The starting design is a 113-residue nanobody that sits against a largely helical face of its target, an anti-sigma factor antagonist from Chloroflexota.

Target sequence: MEIKTKQLKRVDIIELYGRVDSNSAAQLEEAFKAITSEKRFRIVVDMEHLEYISSRGLRALITALKETRRWNRGDVRLCCIPQRIKLDVFDLTGLTPLFKIYSSSVEAVGSF

Starting nanobody sequence: DVQLVESGGGLVQPGGSLRLSCAASESISSDDYMAWYRQGPGEQRELVAVILPKDDTLYADSVKGRFTISRDNAKNMVYLLMSNLRPEDTAVYYCNRVTGRPWGQGTQVTVSS

Predicted complex (target, then binder):
């Protein structure tokens, strides 16, 4: 699993590559914390290359969602979710309504 | 896994209020992410509210400002206070850990004039 981050003027992008399993979910947690510790709260998670995400990985997304939304400071928005991940994880677990989801990173960034 | 029993549903008029209860058969950890879900006719089950460690909360946009999730870990209870109910809130409501199994039977909420 690899995480790439990009810092734009107003928005940070986290790109996920491969499998976010229970061991590597900690890397995702740290990526979110690094951004919010710099007082930045507008985050796009690009899932185009995501192959798998565990329950711990999903909790990392939920925790980051809470943290970024505190005091209306921002949000975590998702883009480019592979259809298999959308159906088998987000829709099946019922988590989809918590997130704003976009088909491209440009749309997700522009939504801020 | 923990058995969960939902109760408190019923028939209510638009604008009304209901309080749903979820009794767990075993202790719920303060570290658990607990949630209420709902499933309307012919629809997939969807999350409406989640309570996180330290009792932080998140809500689906469709219920934000109208629903309040809470819990009492000493009693192994999770609650959903629903106010200003609308016909589109009609569904079977379930509680569970986020991504948890198995599901209970749920409790029916019907909002109709």
């Amino acid at each position: 699993m690899e995480i790439k981050t990009k810092q734009l003027k107003r928005v940070d992008i986290i790109e996920l590559y491969g499998r976010v399993d229970s061991n590597s979910a900690a890397q995702l947690e740290e990526a979110f914390k690094a951004i919010t510790s710099e007082k930045r709260f507008r985050i796009v998670v690009d899932m185009e290359h995501l192959e798998y995400i565990s329950s711990r990985g999903l909790r990392a997304l939920i925790t980051a969602l809470k943290e970024t939304r505190r005091w209306n400071r921002g949000d975590v928005r998702l883009c480019c979710i592979p259809q298999r991940i959308k159906l088998d994880v987000f829709d099946l677990t019922g988590l989809t309504p918590l997130f704003k989801i976009y088909s491209s990173s440009v749309e997700a960034v522009g939504s801020f | 896994d923990v058995q969960l029993v939902e109760s408190g549903g019923g028939l209510v008029q638009p604008g009304g209020s209901l309080r749903l209860s979820c009794a767990a058969s075993e202790s719920i950890s303060s570290d658990d992410y607990m949630a209420w879900y709902r499933q309307g006719p012919g629809e997939q089950r969807e999350l409406v509210a989640v309570i996180l460690p330290k009792d932080d909360t998140l809500y689906a946009d469709s219920v934000k400002g109208r629903f309040t999730i809470s819990r009492d870990n000493a009693k192994n209870m999770v609650y959903l206070l629903m106010s200003n109910l609308r016909p589109e809130d009609t569904a079977v409501y379930y509680c569970n850990r986020v991504t948890g199994r198995p599901w209970g039977q749920g409790t029916q909420v019907t909002v109709s004039s």

Residues are numbered sequentially along each chain, without an antibody numbering scheme. All structures and binding effects described here are computed predictions, not laboratory measurements.

The binder's Tyr33, in CDR1, rests on target Arg59 and Ile62 and hydrogen-bonds to Thr63. In CDR2, Leu52 and Leu58 cover target Ile62 and Lys66, with Leu58 also reaching Leu65, while Asp56 lies against target Lys66 and forms a salt bridge with Arg70. Framework Glu46 touches target Pro97, and framework Leu47 meets target Leu98 and shares a backbone hydrogen bond with Gly94. In CDR3, Thr99 hydrogen-bonds to target Ser55 and touches Thr93. This design is the first reference, and each variant is built on and compared with the best design so far.

The first variant combines Y33D in CDR1 with Y59W in CDR2, and it is predicted to be strongly affinity-reducing. In the reference, binder Tyr33 engages target Arg59, Ile62 and Thr63, whereas binder Tyr59 only grazes target Arg69 and Leu98. The variant cannot be placed reliably on the target. Exchanging a well-packed ring for a short, charged side chain is a plausible cause, though the two substitutions cannot be separated.

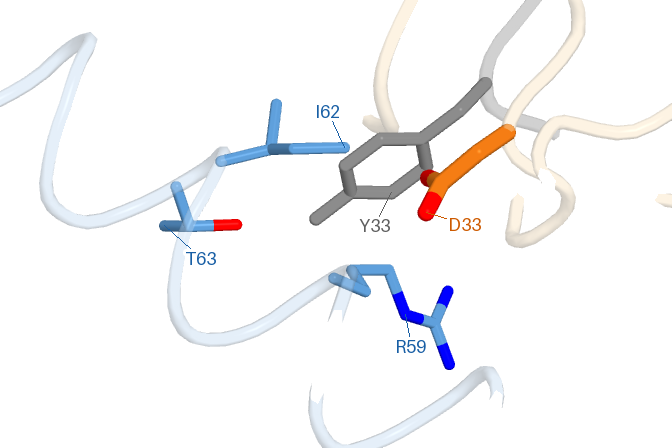
Y33D is shown with the old side chain in gray, the new one in orange, and target Arg59, Ile62 and Thr63 in blue. Each close-up shows one of several predicted models, with close polar atoms joined by dashes; the text follows the consensus of the predictions, so the two can differ.

For the variant carrying D31Q and Y33L in CDR1 and T57S in CDR2, the computed result is a gain in binding over the reference. Binder Leu33 keeps only the tyrosine's contact with target Arg59. Two previously idle binder positions join in: Gln31 hydrogen-bonds to target Arg59, and the backbone of Ser57 to target Lys66. Framework Tyr37 gains a hydrogen bond to the backbone of target Thr93, while framework Leu47 loses its bond to Gly94. The binder appears to settle differently, and no single substitution can take the credit. All three carry forward.

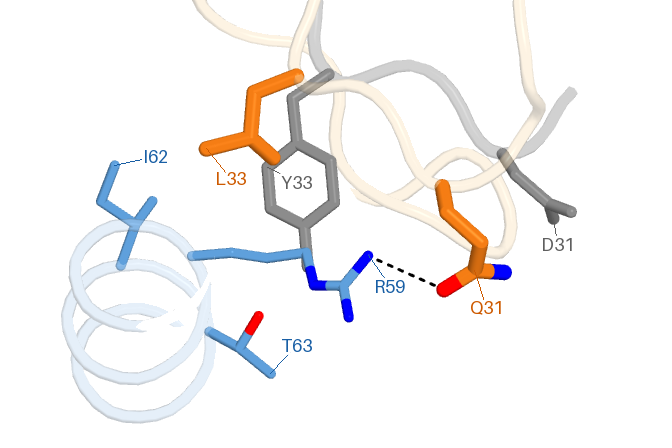
Y33L and D31Q are shown beside target Arg59, Ile62 and Thr63.

With L58Y in CDR2 and V98T in CDR3, there is reason to expect much weaker binding. Binder Tyr58 keeps target Ile62 and reaches Leu65 and Leu98, but gives up Lys66. Binder Val98 sits against target Thr93 and Leu95, whereas threonine only skims the surface and loses Leu95. A hydroxyl may be unwelcome at that partly nonpolar spot, and the larger ring at position 58 may displace its neighbors, since binder Leu47 and Leu52 also lose contacts.

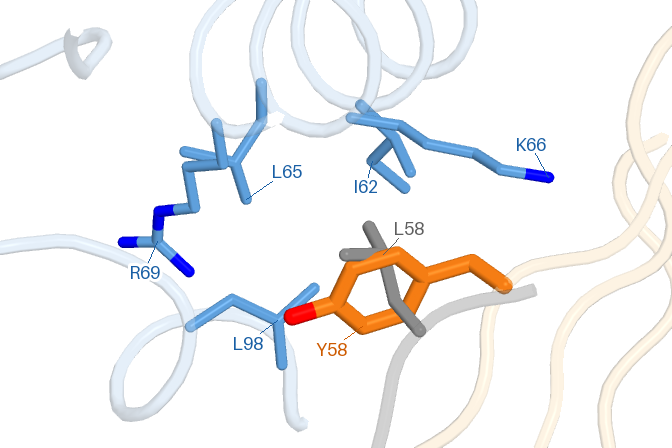
L58Y is shown with target Ile62, Leu65, Lys66, Arg69 and Leu98.

What R101K in CDR3 is predicted to do to binding is leave it about as it is. Binder Arg101 only brushes target Leu92, and lysine makes no lasting contact. A swap that preserves charge at the rim of the interface probably has little to disturb. The reference keeps arginine.

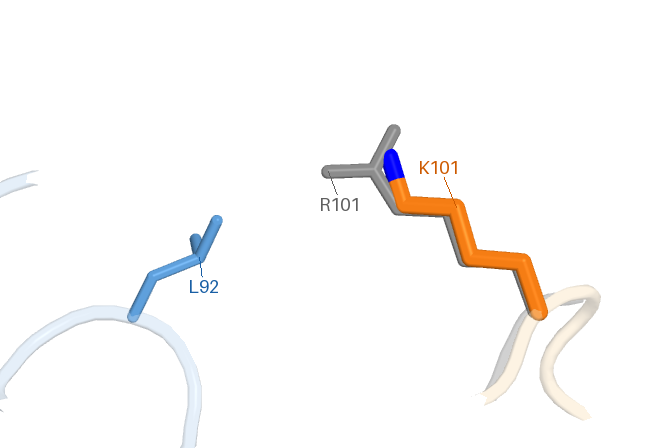
R101K is shown near target Leu92.

When L33Y is joined by P53Q and S57D in CDR2, modelled binding deteriorates sharply relative to the reference. Binder Leu33 and Pro53 both lean on target Arg59 beforehand, and the Ser57 backbone bonds to target Lys66. No dependable bound arrangement emerges afterward. Tyrosine at position 33 is accommodated in the starting design, so its return may not be the whole explanation, and removing proline could also loosen CDR2.

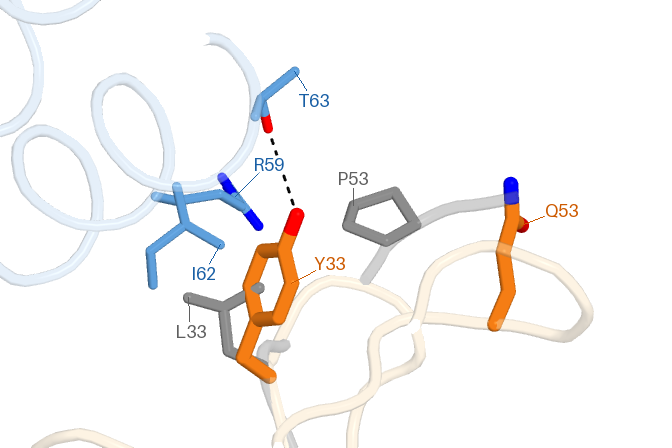
L33Y and P53Q are shown with target Arg59, Ile62 and Thr63.

The predicted outcome of L52Q with Y59E, both in CDR2, is a loss in engagement of the target. Binder Gln52 still touches target Ile62 and makes hydrogen bonds to Thr63 and the backbone of Arg59. Binder Glu59 has no stable contact, and binder Leu58 comes away from target Lys66. New hydrogen bonds need not be a net gain, because polar groups must shed water to form them, although either substitution could be responsible here.

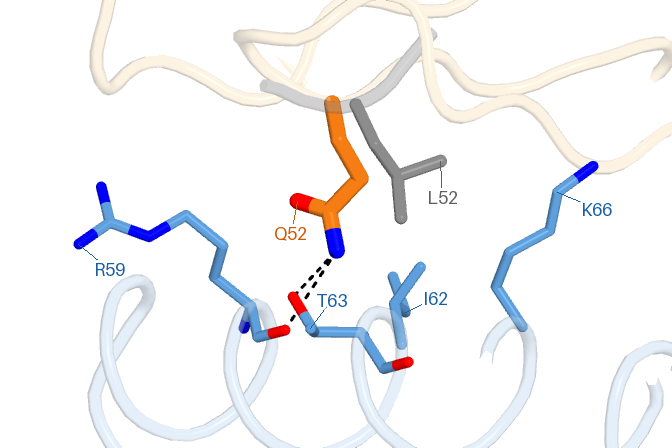
L52Q is shown among target Arg59, Ile62, Thr63 and Lys66.

On its own, L58I is predicted to be affinity-enhancing. Leucine at this CDR2 position contacts target Ile62 and Lys66, and isoleucine keeps both while adding Leu65 and Leu98. The two side chains are equal in size and similarly nonpolar, so the benefit probably comes from shape, with the earlier branch fitting this hydrophobic patch more closely. Ile58 enters the reference.

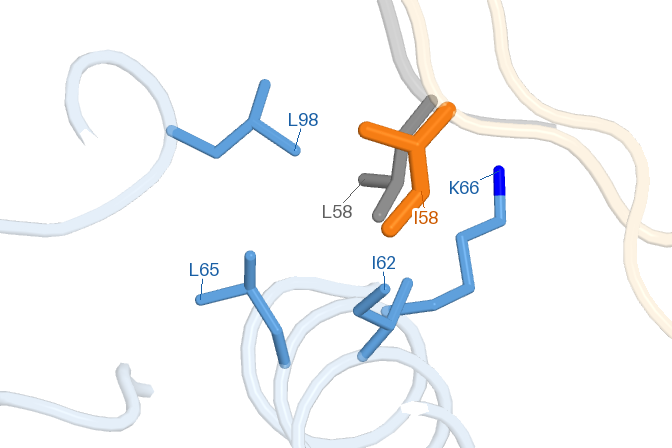
L58I is shown against target Ile62, Leu65, Lys66 and Leu98.

For the variant with L33S, P53V and S57G, the computed result is a large loss of binding relative to the reference. The replaced binder residues supply packing against target Arg59 and a backbone hydrogen bond to target Lys66, and the variant has no trustworthy placement to compare with them. Serine offers less nonpolar surface, while losing proline and adding glycine could make CDR2 more flexible. Any of these may contribute.

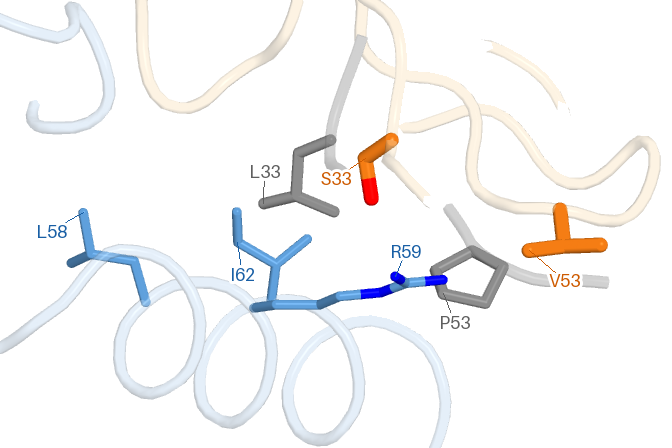
L33S and P53V are shown with target Leu58, Arg59 and Ile62.

There is reason to expect that L33I alone makes binding far weaker. Binder Ile33 still lies on target Arg59, but neighboring Gln31 in the binder loses a hydrogen bond to that arginine. This modest change hardly explains so large an effect. The result suggests that position 33 is sensitive to side-chain shape, and that a swap helpful at one site need not transfer to another.

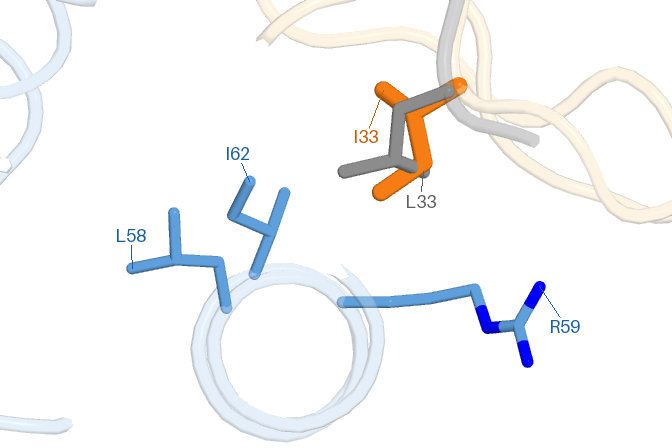
L33I is shown beside target Leu58, Arg59 and Ile62.

What L52I and I58V together do to modelled binding is strengthen it. Binder Ile52 touches target Thr63 as well as Ile62, and the smaller Val58 holds target Ile62, Lys66 and Leu98 while releasing Leu65. Compact side chains that branch near the backbone may let CDR2 lie more snugly along the helix. Their separate contributions are unknown, and both pass into the reference.

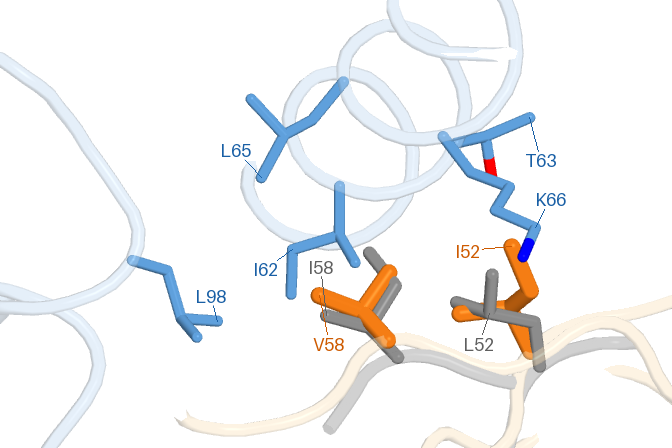
I58V and L52I are shown with target Ile62, Thr63, Leu65, Lys66 and Leu98.

With I52T, predicted binding improves relative to the reference. Binder Thr52 rests on target Arg59 and Ile62, where isoleucine meets Ile62 and Thr63. Around it, binder Leu33 and Val50 now reach target Ile62, and binder Asp56 hydrogen-bonds to Thr63. In exchange, binder Gln31 and Ser57 lose hydrogen bonds to the target, and Val58 leaves Ile62. Threonine shows no hydrogen bond of its own to the target, so it may help by letting its neighbors close in. This variant becomes the reference.

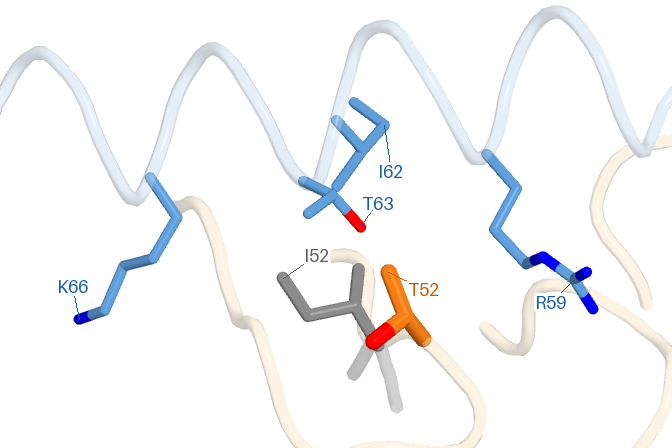
I52T is shown among target Arg59, Ile62, Thr63 and Lys66.

The CDR2 substitution D56M is predicted to be affinity-reducing. Binder Asp56 lies against target Thr63 and Lys66 and hydrogen-bonds to the threonine, while methionine retains only the Lys66 contact. The lost bond is a likely cause, perhaps along with the removal of a negative charge near a lysine.

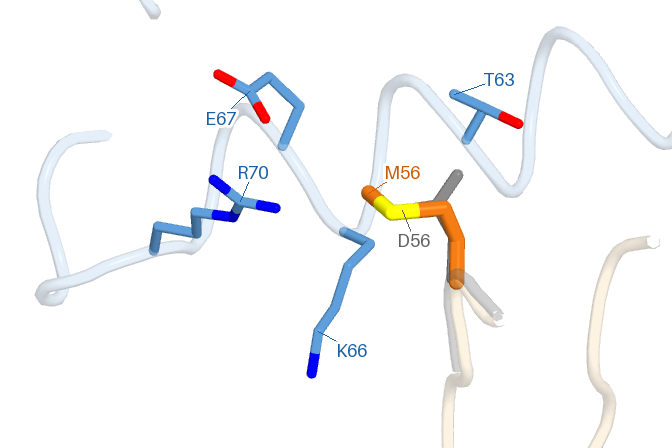
D56M is shown with target Thr63, Lys66, Glu67 and Arg70.

For T52D paired with T99R in CDR3, the computed result is binding far below that of the reference. Binder Asp52 abandons target Arg59 and Ile62 and hydrogen-bonds to Thr63, which binder Asp56 no longer contacts. Binder Arg99 reaches target Val89 and the backbone of Ile53, where threonine makes only glancing contacts nearby, but binder Val98 loses target Leu95. The new polar contacts seem to come at the expense of more useful packing, though neither substitution is tested alone.

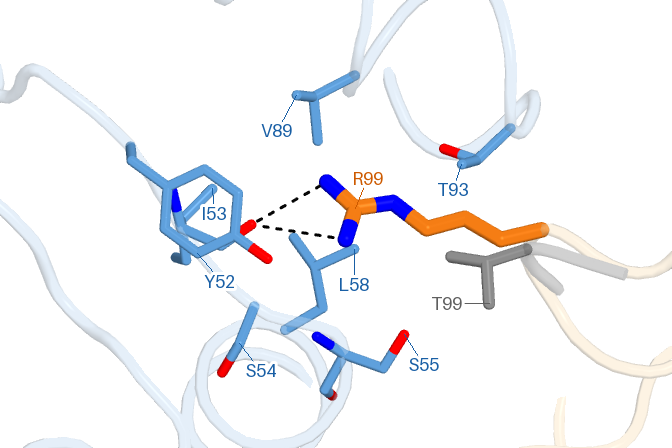
T99R is shown with nearby target residues including Ile53, Ser55, Val89 and Thr93.

The expected outcome of D56E with V58P is a large loss in engagement of the target. In the reference, binder Asp56 bonds to target Thr63 and binder Val58 sits on target Leu65 and Leu98. The variant yields no credible bound structure. Glutamate may be too long for the aspartate's hydrogen bond, and proline may distort the strand by removing a backbone hydrogen-bond donor.

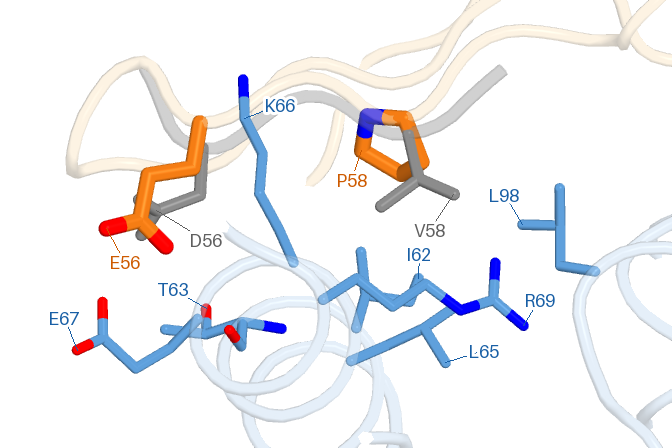
V58P and D56E are shown with target residues including Thr63, Leu65, Lys66 and Leu98.

T52L restores the starting residue at that position, and there is reason to expect that it makes binding much weaker. Binder Leu52 touches target Ile62 but not Arg59. Binder Leu33 and Val50 both lose Ile62, and Leu33 also loses target Leu58. Renewed contacts from binder Ser57 and Val58 evidently do not compensate. The longer side chain may hold its neighbors away from the helix.

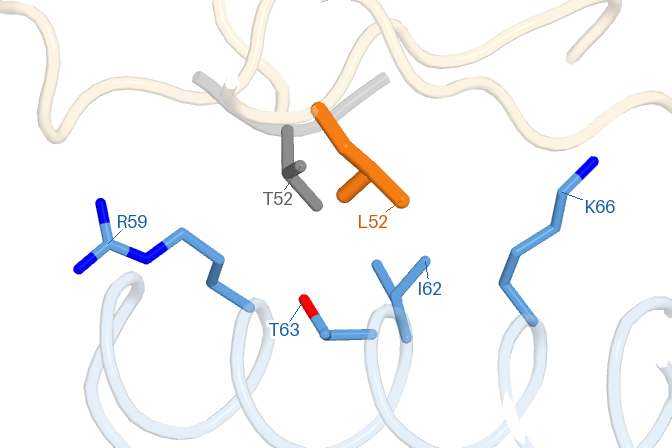
T52L is shown among target Arg59, Ile62, Thr63 and Lys66.

What Y59R does to predicted binding is leave it essentially unchanged. Tyrosine and arginine at this binder position both make only faint contact with target Leu98. Binder Asp56 gains a salt bridge with target Lys66, and framework Lys64 is no longer close to the like-charged target Arg69. Both changes look favorable, but exposed charges may count for little in water. The reference keeps tyrosine.

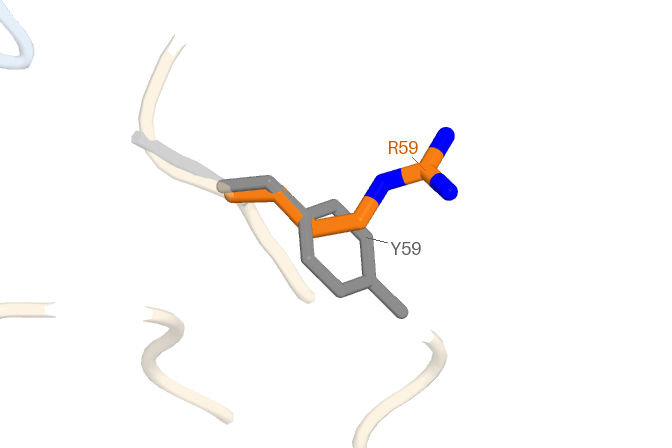
Y59R is shown alone, with no target residue near enough to be drawn.

With T52V, modelled binding deteriorates greatly relative to the reference. Binder Val52 keeps target Ile62 but loses Arg59, binder Asp56 parts from target Thr63, and binder Val58 leaves target Leu65, although the hydrogen bonds from Gln31 and Ser57 return. Valine is nearly threonine's shape, with a methyl in place of the hydroxyl, so small size alone cannot explain the preference for threonine. The hydroxyl appears to matter, but the contacts do not show how.

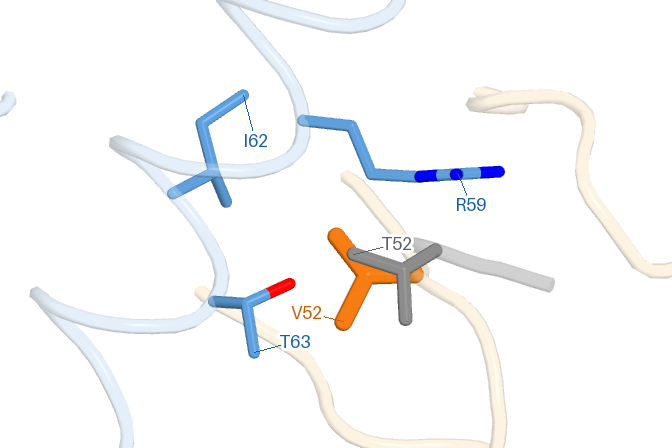
T52V is shown beside target Arg59, Ile62 and Thr63.

The predicted outcome of L33N with V58Y is a severe loss of binding. In the reference, binder Leu33 spans target Leu58, Arg59 and Ile62, and binder Val58 covers target Leu65 and Leu98. The variant's position on the target is too uncertain to read contacts from. A polar amide at one site and a bulky ring at the other could each spoil close nonpolar packing.

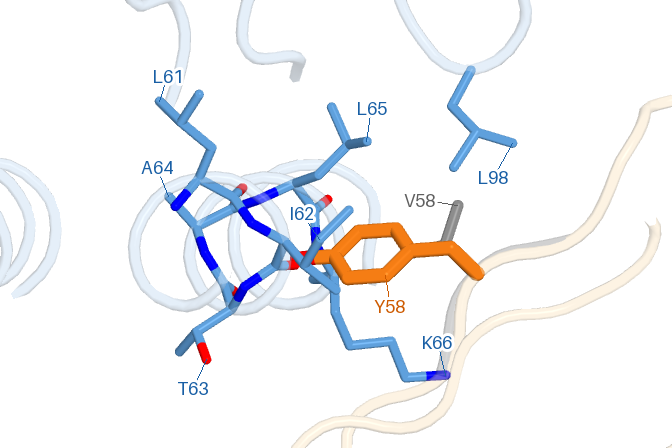
V58Y is shown with the variant laid onto the reference's pose, near target residues including Ile62, Leu65, Lys66 and Leu98.

The best design overall is the reference established by I52T. It differs from the start by D31Q, Y33L, L52T, T57S and L58V, and it is predicted to bind far better, with a confidently modelled interface.

Final nanobody sequence: DVQLVESGGGLVQPGGSLRLSCAASESISSQDLMAWYRQGPGEQRELVAVITPKDDSVYADSVKGRFTISRDNAKNMVYLLMSNLRPEDTAVYYCNRVTGRPWGQGTQVTVSS

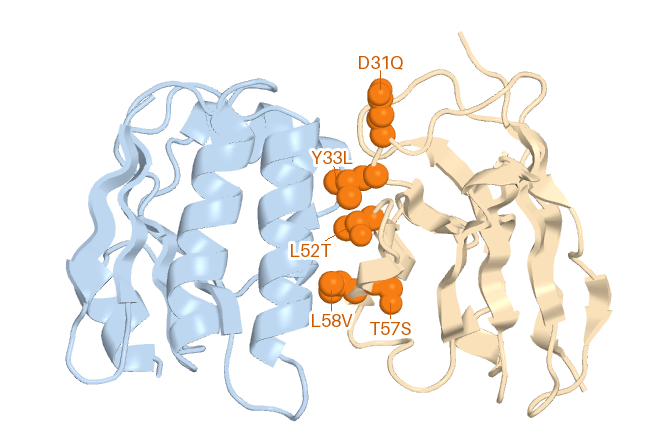
The whole final complex is shown with the target in pale blue, the binder in pale orange, and the side chains that differ from the start as orange spheres.

The predictions favor a binder that fits compact side chains closely against the target helix running from Leu58 to Lys66. Binder Leu33, Val50 and Thr52 gather around target Ile62, with Leu33, Thr52 and Pro53 also lying along target Arg59. Position 33 prefers leucine even to isoleucine, and position 52 prefers threonine to isoleucine, leucine or valine. Binder position 56 is best served by aspartate bonding to target Thr63, and position 58 by a branched nonpolar residue, valine or isoleucine, over target Leu65 and Leu98.

The neighboring target stretch from Thr93 to Leu98 is held by the binder's Tyr37 hydrogen bond and its nonpolar Leu47 and Val98, of which only Val98 is varied, and never alone. Binder positions 59 and 101 are peripheral and tolerate arginine and lysine respectively. The predictions disfavor small polar residues at 33, replacement of Pro53, glutamine or aspartate at 52, and tyrosine or proline at 58, although that evidence comes from combined substitutions. Above all, they favor preserving the close fit around target Ile62 over adding hydrogen bonds or salt bridges.